Scientist: The target is a YbjN domain-containing protein, or possibly one domain of it. Where does our 63-residue minibinder sit?

Colleague: Across several strands and the neighbouring helices and loops, on a mix of nonpolar and charged side chains. All structures and outcomes here are computed, with each replacement's effect inferred from a predicted interface rather than measured.

Scientist: The target sequence is: MTDVDDTTENTAAPSGDGLTALTAQLDRMGVEHKTAEQSAIVVLPGTRKLKTVCLLTPAPDSLRVEAFVCRNPEENHAGVHEWLLQRNRRLFGIAYTVDAQGDIYLVGQLPPALSDEDLDRVLGQVLEASDGDFNKILERGFSTSIKREWEWRVDRGESLANLEQFRHLADES

The starting binder is: MSNKSERKALRKYLKEILEEFKKRGKLSYLMAPSVEKMEKLPDEVAEVYIDQLLEDFEEEEEE

Backbone model:
């Protein structure tokens, strides 16, 4: 009677049946992935250099979708968070969240065993949001650092190529 | 285990790369977790982020 707690530690052991089914589904869909512990790792190509890493974690009654989007903003936290909440109104199956460190993730808790079409739609939503919203998040939460870096590069005659999307911020200074 | 020590050394090297990105105003580092957070991820997940950062760093060096 005293060892019931020890059996609960084994619940962290494999839910491999769910992961096996998920990886077979991803293979069938032609979606490249890797596996880790209890998750499939899908790298979603965007128009930026750095891609979106999406974790799919099956459980008996759910599929958890999780994608890191951006580090904790340096400033304007209230403005960034309000923007993310408003953006959430147009997302399918996922939402912007912040973790304990303030880092921004897209997260969804979905029914288990999604159809191929629904899984594809969710992955497409993760990519469209993370890739499409990146600059909007940066200009709201990192504008001071962007302006300072722009000015520093102009003073030195350095390339502005990786900052061009933020030219409107430099013009405001 | 030498594999764990090798991964730790690689993550330290990548910490230096990320700090260099920050100094150069290369904002793509903001799309990857901190090194400290990557150390707490499963190795396979951390490796994916590390590979992305290395690819991004190499492309920036060519430009």
């Amino acid at each position: 009677m005293t060892d019931v707690d020890d059996t609960t530690e084994n619940t962290a052991a494999p839910s491999g049946d769910g992961l096996t089914a998920l990886t077979a589904q991803l293979d069938r869909m032609g979606v490249e992935h890797k596996t880790a512990e209890q998750s499939a790792i899908v790298v979603l190509p965007g128009t930026r250099k750095l891609k979106t890493v999406c974790l799919l974690t099956p459980a008996p009654d759910s599929l958890r979708v999780e994608a890191f989007v951006c580090r904790n903003p340096e400033e304007n936290h209230a403005g960034v968070h309000e923007w993310l909440l408003q953006r959430n109104r147009r997302l399918f199956g996922i939402a912007y969240t912040v973790d304990a460190q303030g880092d921004i993730y897209l997260v969804g808790q979905l029914p288990p065993a999604l159809s191929d079409e629904d899984l594809d739609r969710v992955l497409g939503q993760v990519l469209e949001a993370s890739d499409g919203d990146f600059n909007k998040i940066l200009e709201r939460g990192f504008s001071t650092s962007i302006k300072r870096e722009w000015e520093w590069r102009v003073d030195r005659g350095e390339s502005l190529a990786n900052l061009e999307q933020f030219r409107h911020l430099a013009d405001e200074s | 285990m030498s594999n764990k020590s090798e991964r730790k050394a690689l993550r330290k090297y990548l910490k230096e790369i990320l700090e260099e990105f920050k100094k150069r105003g290369k904002l793509s580092y903001l799309m990857a977790p901190s090194v400290e957070k990557m150390e707490k991820l499963p190795d396979e997940v951390a490796e994916v982020y590390i590979d992305q950062l290395l690819e991004d760093f190499e492309e920036e060096e060519e430009e």

What does the binder replacement pair Y29→N/E63→G do?

Colleague: Y29 lies against target R71, while E63 has no stable partner. The pair is predicted to impair binding. N29 only grazes R71, so losing the ring may be the cost.

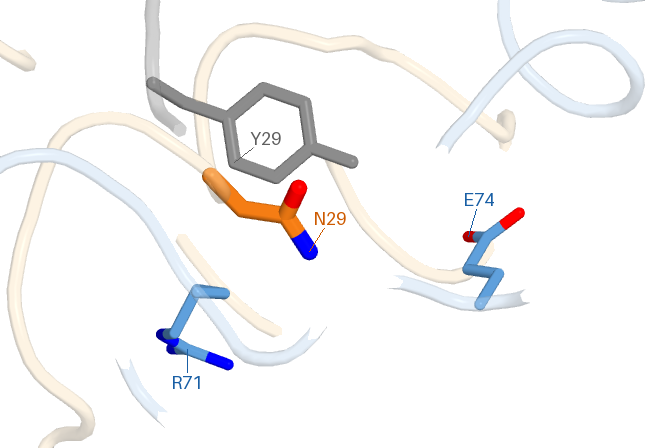
Y29→N near target R71 and E74, with the old side chain gray, the new one orange and target residues blue. Dashes in these pictures mark polar contacts in a single prediction; the description keeps to bonds found in a majority of the models.

Scientist: And L18→A/R24→I?

Colleague: L18 brushes target R71, and the backbone of R24 hydrogen-bonds to target R153. The modelled interface deteriorates. I24 keeps that bond and A18 loses only a marginal contact, so the contacts explain little.

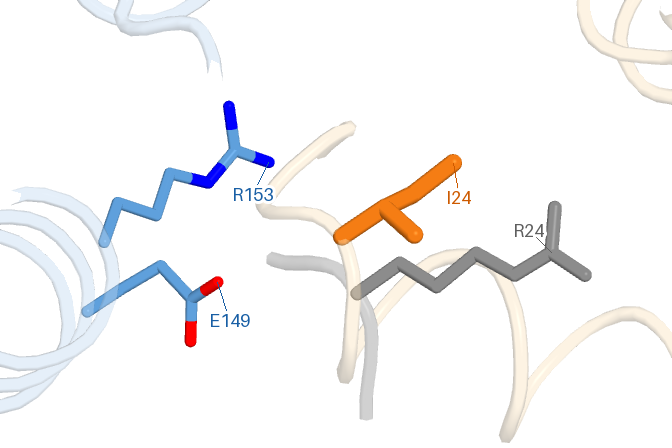
R24→I near target E149 and R153.

Scientist: What about Y29→D/K37→Y/E44→I/V45→M?

Colleague: On the target, Y29 touches R71, K37 pairs with D99 and D103, E44 meets A36, and V45 rests on I41 and L55. This mutant is predicted to destabilize the complex severely. No reliable placement emerges, so no single replacement can be blamed.

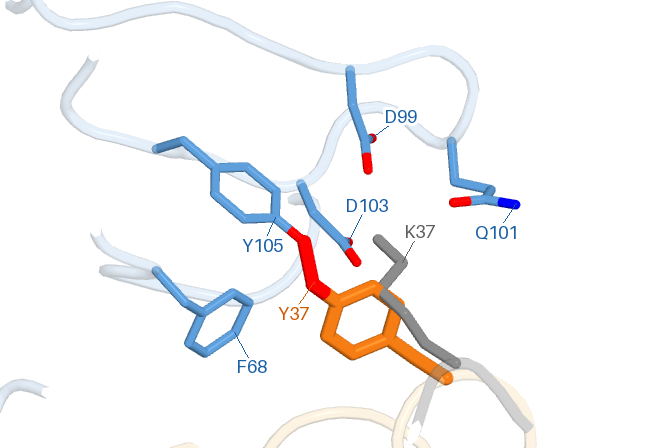
K37→Y near target F68, D99, Q101, D103 and Y105.

Scientist: Next is L27→V/P42→V/E44→T/V45→M.

Colleague: L27 nestles among target L138, I146, L163 and F166, P42 touches target E37, and E44 and V45 sit as before. These are expected to hurt badly, again leaving the binder's position uncertain. Valine may underfill the nonpolar patch, though both of these mutants also share V45→M.

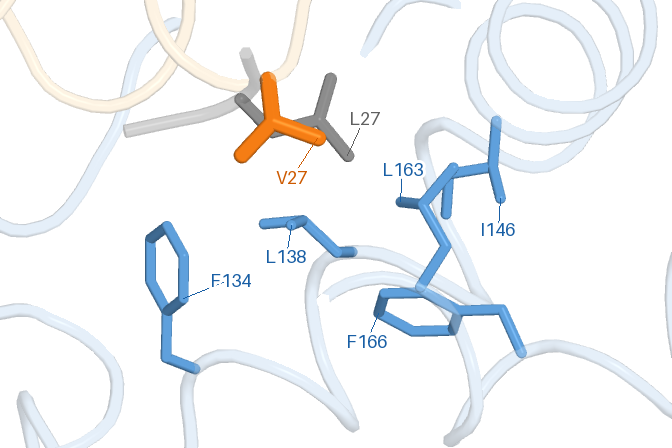
L27→V near target F134, L138, I146, L163 and F166.

Scientist: How does E44→L/E59→G fare?

Colleague: E44 touches target A36, and E59 forms a salt bridge with target K49. The pair is predicted to impair binding. L44 meets target K34, while glycine gives up the bridge and may loosen its helix.

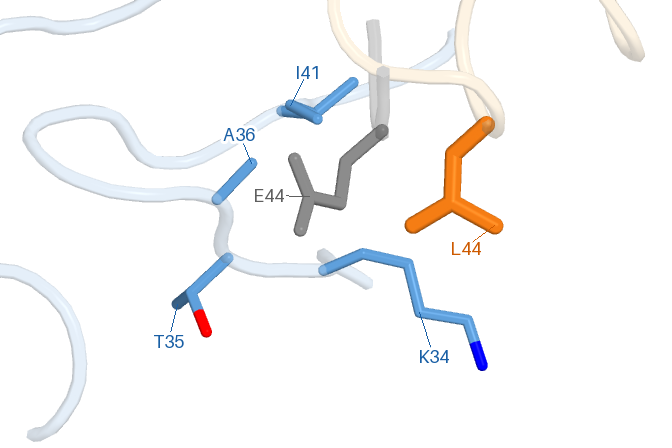
E44→L near target K34, T35, A36 and I41.

Scientist: And L30→A alone?

Colleague: L30 contacts target R71, L138 and F142, with a backbone-to-backbone hydrogen bond to R71. The modelled interface improves, making this the current lead. A30 keeps that bond and F142, while binder Y29 gains hydrogen bonds to R71. A smaller side chain may let this stretch settle closer.

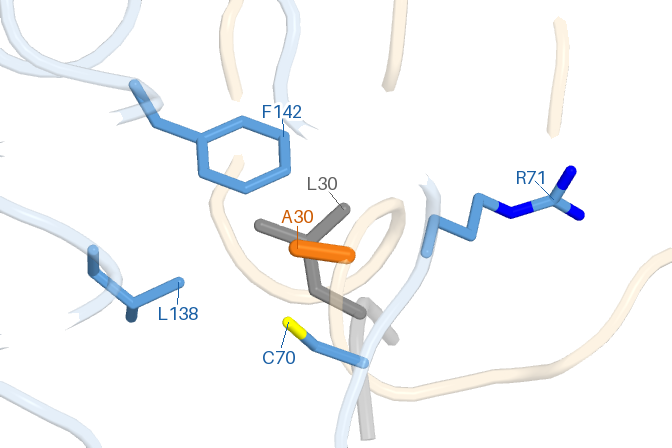
L30→A near target C70, R71, L138 and F142.

Scientist: On that lead, K23→Q/R24→S?

Colleague: The backbone of K23 bonds to target R148, and R24 now lies against target W152. This is expected to hurt. Both new residues merely skim R148; serine is probably too short to cover the tryptophan ring.

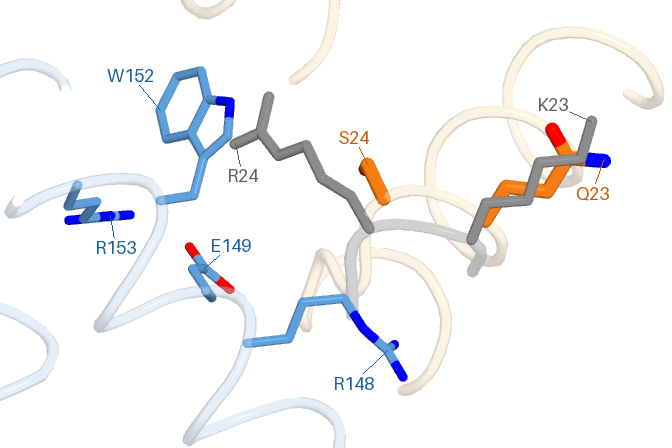
K23→Q/R24→S near target R148, E149, W152 and R153.

Scientist: What does E36→K do?

Colleague: E36 has no lasting target contact. Predicted binding is about unchanged, so the lead stays. K36 also finds no partner, which probably explains the tolerance.

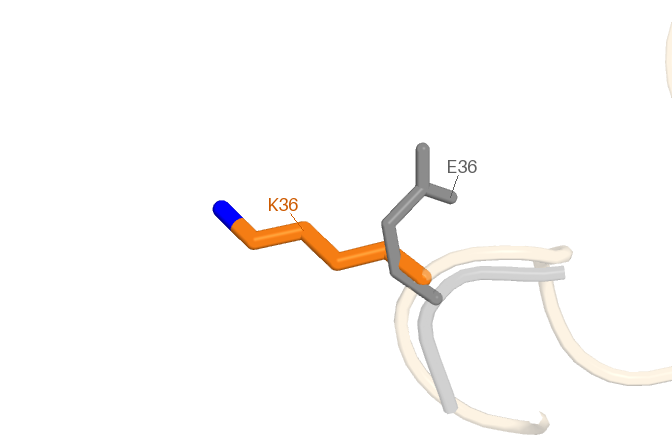
E36→K, with no target residue close enough to draw.

Scientist: And Y49→F?

Colleague: Y49 sits on target V53 and F68. The modelled interface holds about level, and tyrosine stays. F49 touches both residues too, suggesting the hydroxyl matters little in this lead.

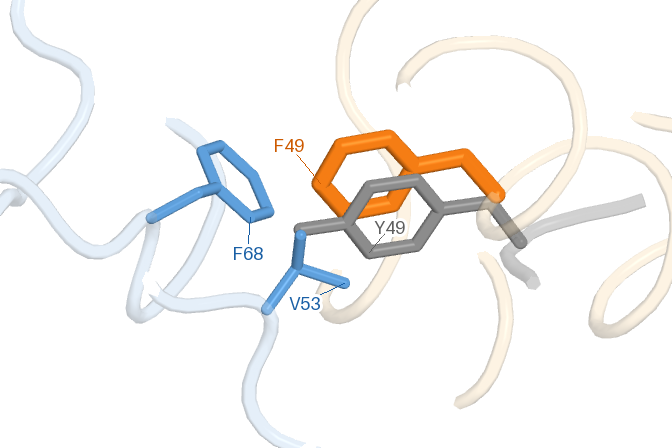
Y49→F near target V53 and F68.

Scientist: Now K26→I/E44→W.

Colleague: K26 is close to the similarly charged target R153, and E44 touches target K34. Together they are predicted to stabilize the complex and become the current lead. The binder shifts, W44 spreads over target K34, I41 and V43, and I26 grazes target E149. Less repulsion or more packing could be responsible.

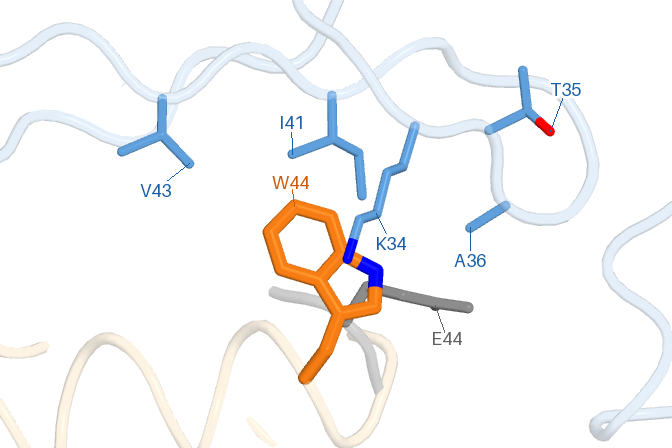
E44→W near target K34, T35, A36, I41 and V43.

Scientist: Then P33→S/W44→Y/E59→H/E62→L?

Colleague: P33 touches target F68, W44 covers that strand patch, E59 meets target A161 and N162, and E62 is free. The modelled interface deteriorates. The binder moves, S33 keeps F68, Y44 loses target V43, and H59 loses its partners. Either loss might contribute.

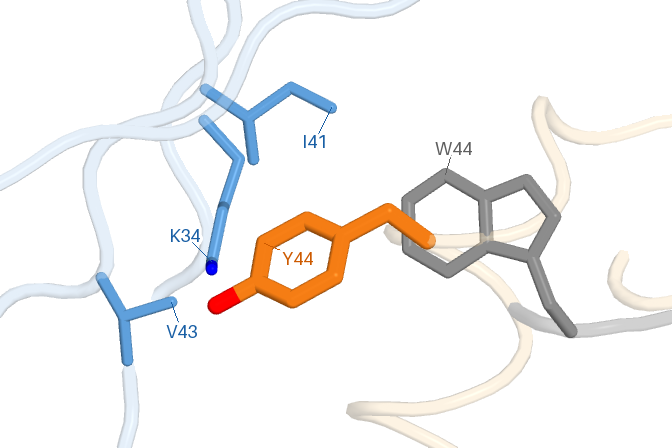
W44→Y near target K34, I41 and V43, with the old binder laid onto the new pose.

Scientist: What about Y49→R?

Colleague: Here Y49 rests on target V53. Arginine is predicted to impair binding greatly. It keeps V53 and bonds to the backbone of target K51, but the binder shifts. A flexible positive side chain probably suits this nonpolar spot beside a lysine poorly.

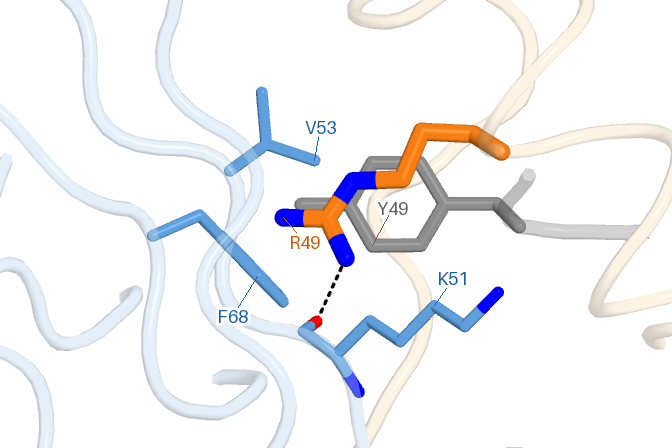
Y49→R near target K51, V53 and F68.

Scientist: And I26→M?

Colleague: I26 has only a glancing contact with target E149. Methionine is expected to hurt. Its contact is just as faint, so there is no local explanation, although binder E59 loses target A161 and N162.

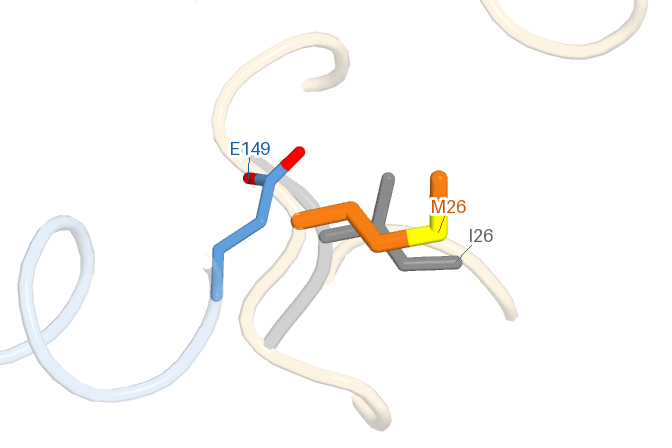
I26→M near target E149.

Scientist: Take M31→Q/K37→R/W44→E/E63→Q.

Colleague: M31 touches target L50 and F134, K37 pairs with target D99, W44 covers target K34, I41 and V43, and E63 is free. The combination is predicted to improve binding and becomes the current lead. In a shifted pose, Q31 keeps both partners and hydrogen-bonds to target R48. R37 bridges to target E66 and both bonds to and lies against target Y105. E44 keeps only K34, Q63 makes faint contacts, and binder I26 settles onto target F142 and S145. The new polar links may help, but none is isolated.

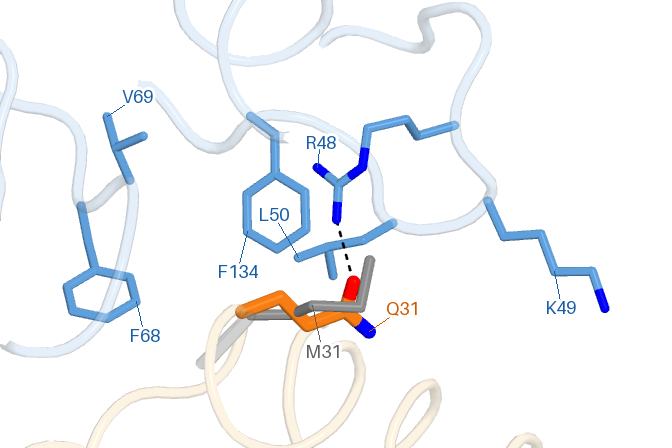
M31→Q near target R48, K49, L50, F68, V69 and F134.

Scientist: From there, E36→K/Q52→M?

Colleague: E36 remains free, and Q52 lies along target K49 and L50. The modelled interface deteriorates. M52 slides toward target K51 and V53, and binder Y29 loses its backbone bond to target R71. Since E36→K was neutral earlier, methionine is the likelier cause.

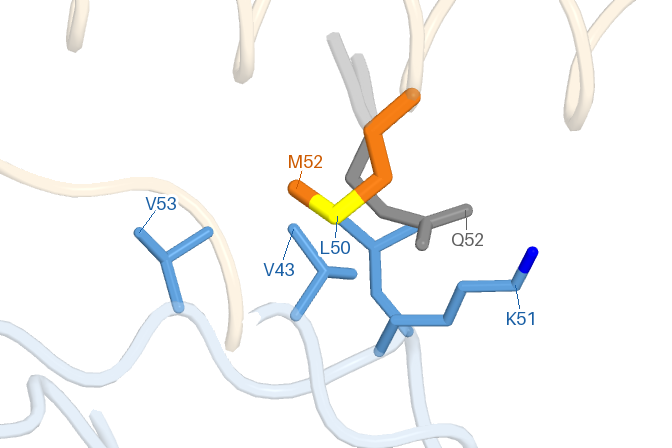
Q52→M near target V43, L50, K51 and V53, with the old binder laid onto the new pose.

Scientist: How about R37→F/L41→S?

Colleague: R37 holds target E66 and Y105, while L41 has no steady partner. A large destabilization of the complex is predicted. F37 still touches Y105 but cannot form the salt bridge or hydrogen bond, a plausible cause. S41 could also disturb the binder's own fold.

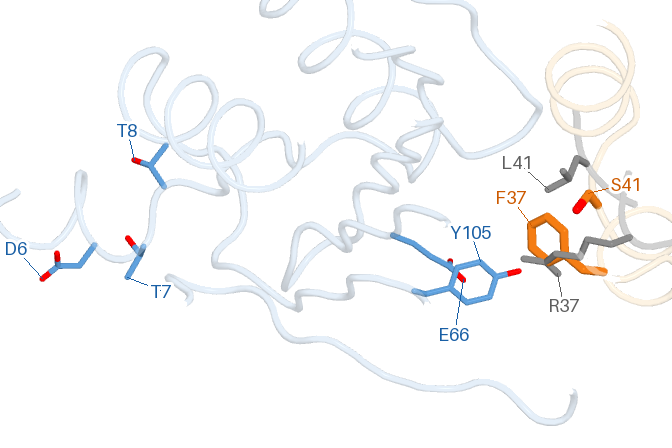
R37→F/L41→S near target D6, T7, T8, E66 and Y105.

Scientist: And V48→I?

Colleague: V48 touches target V53. The expected effect is negligible, so valine stays. I48 also reaches target V43, suggesting spare room but little reward for filling it.

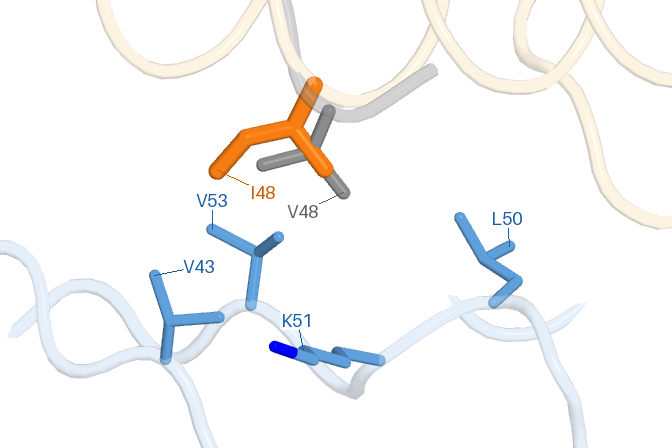
V48→I near target V43, L50, K51 and V53.

Scientist: What of Y29→R/Q31→H/Y49→K/E59→K?

Colleague: On the target, Y29 engages R71, Q31 bonds to R48, Y49 covers L50 and F68, and E59 pairs with K49. The modelled interface deteriorates sharply. The binder shifts and R29 finds target E74, but H31 lacks the R48 bond, binder K49 makes little contact, and K59 loses the bridge. Adding positive charge near a positive target surface probably contributes.

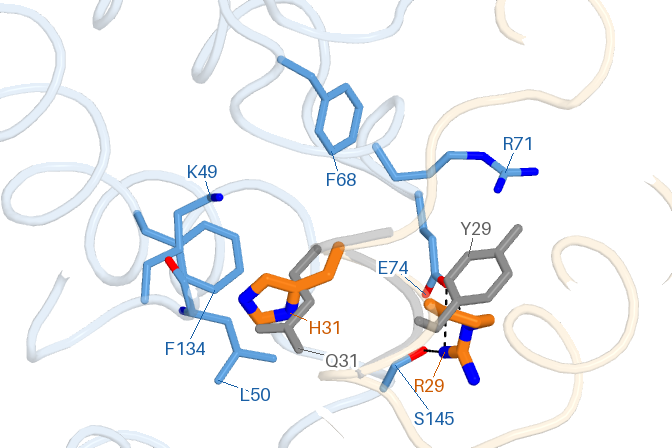
Y29→R/Q31→H near target K49, L50, F68, R71, E74, F134 and S145.

Scientist: And Y49→F/Q52→M?

Colleague: Y49 touches target L50 and F68, and Q52 touches target K49 and L50. These are expected to hurt greatly. Both leave L50 and meet target V53, and binder Q31 loses its bond to target R48. Methionine is again suspect, though phenylalanine's earlier neutrality may not carry over to this lead.

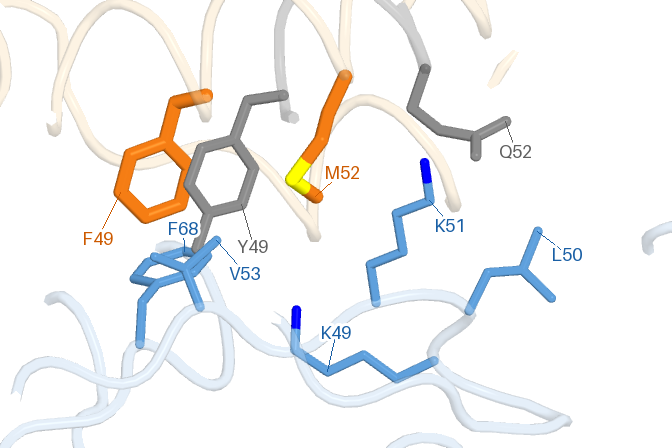
Y49→F/Q52→M near target K49, L50, K51, V53 and F68.

Scientist: Which design comes out best?

Colleague: The current lead, predicted to bind far better than the start. It carries K26→I/L30→A/M31→Q/K37→R/E63→Q, with position 44 back to glutamate.

Its sequence is: MSNKSERKALRKYLKEILEEFKKRGILSYAQAPSVERMEKLPDEVAEVYIDQLLEDFEEEEEQ

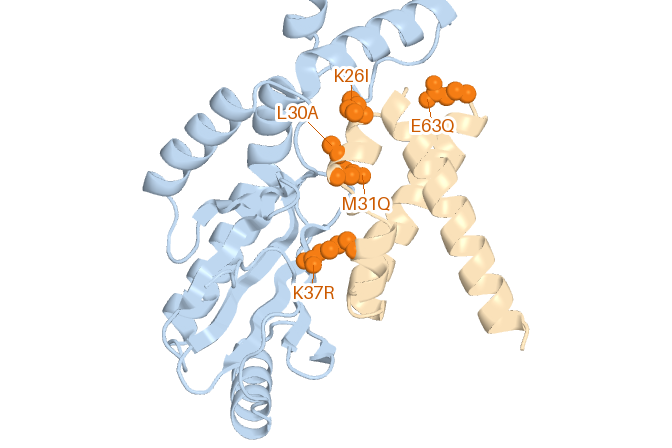
The final complex, with the target pale blue, the binder pale orange and side chains that differ from the start as orange spheres.

Scientist: So what does this target want from a binder?

Colleague: The predictions favor nonpolar I26 and L27 against the target's helical patch around L138, F142 and I146, and a small residue at binder position 30, within a stretch whose backbone bonds to target R71. They favor keeping binder Y29 against R71, and binder V45, V48 and an aromatic ring at 49 over the target's I41, L50, V53 and F68.

Around that core, they favor polar partners: binder Q31 for target R48, R37 for target E66 and Y105, and E59 for target K49, with Q52 retained nearby. They disfavor a positive charge at binder position 49, methionine at 26 or 52, and shortening binder R24, L27 or Y29. Much of this rests on combined replacements; the clearest single lessons are alanine over leucine at 30, isoleucine over methionine at 26, and avoiding arginine at 49.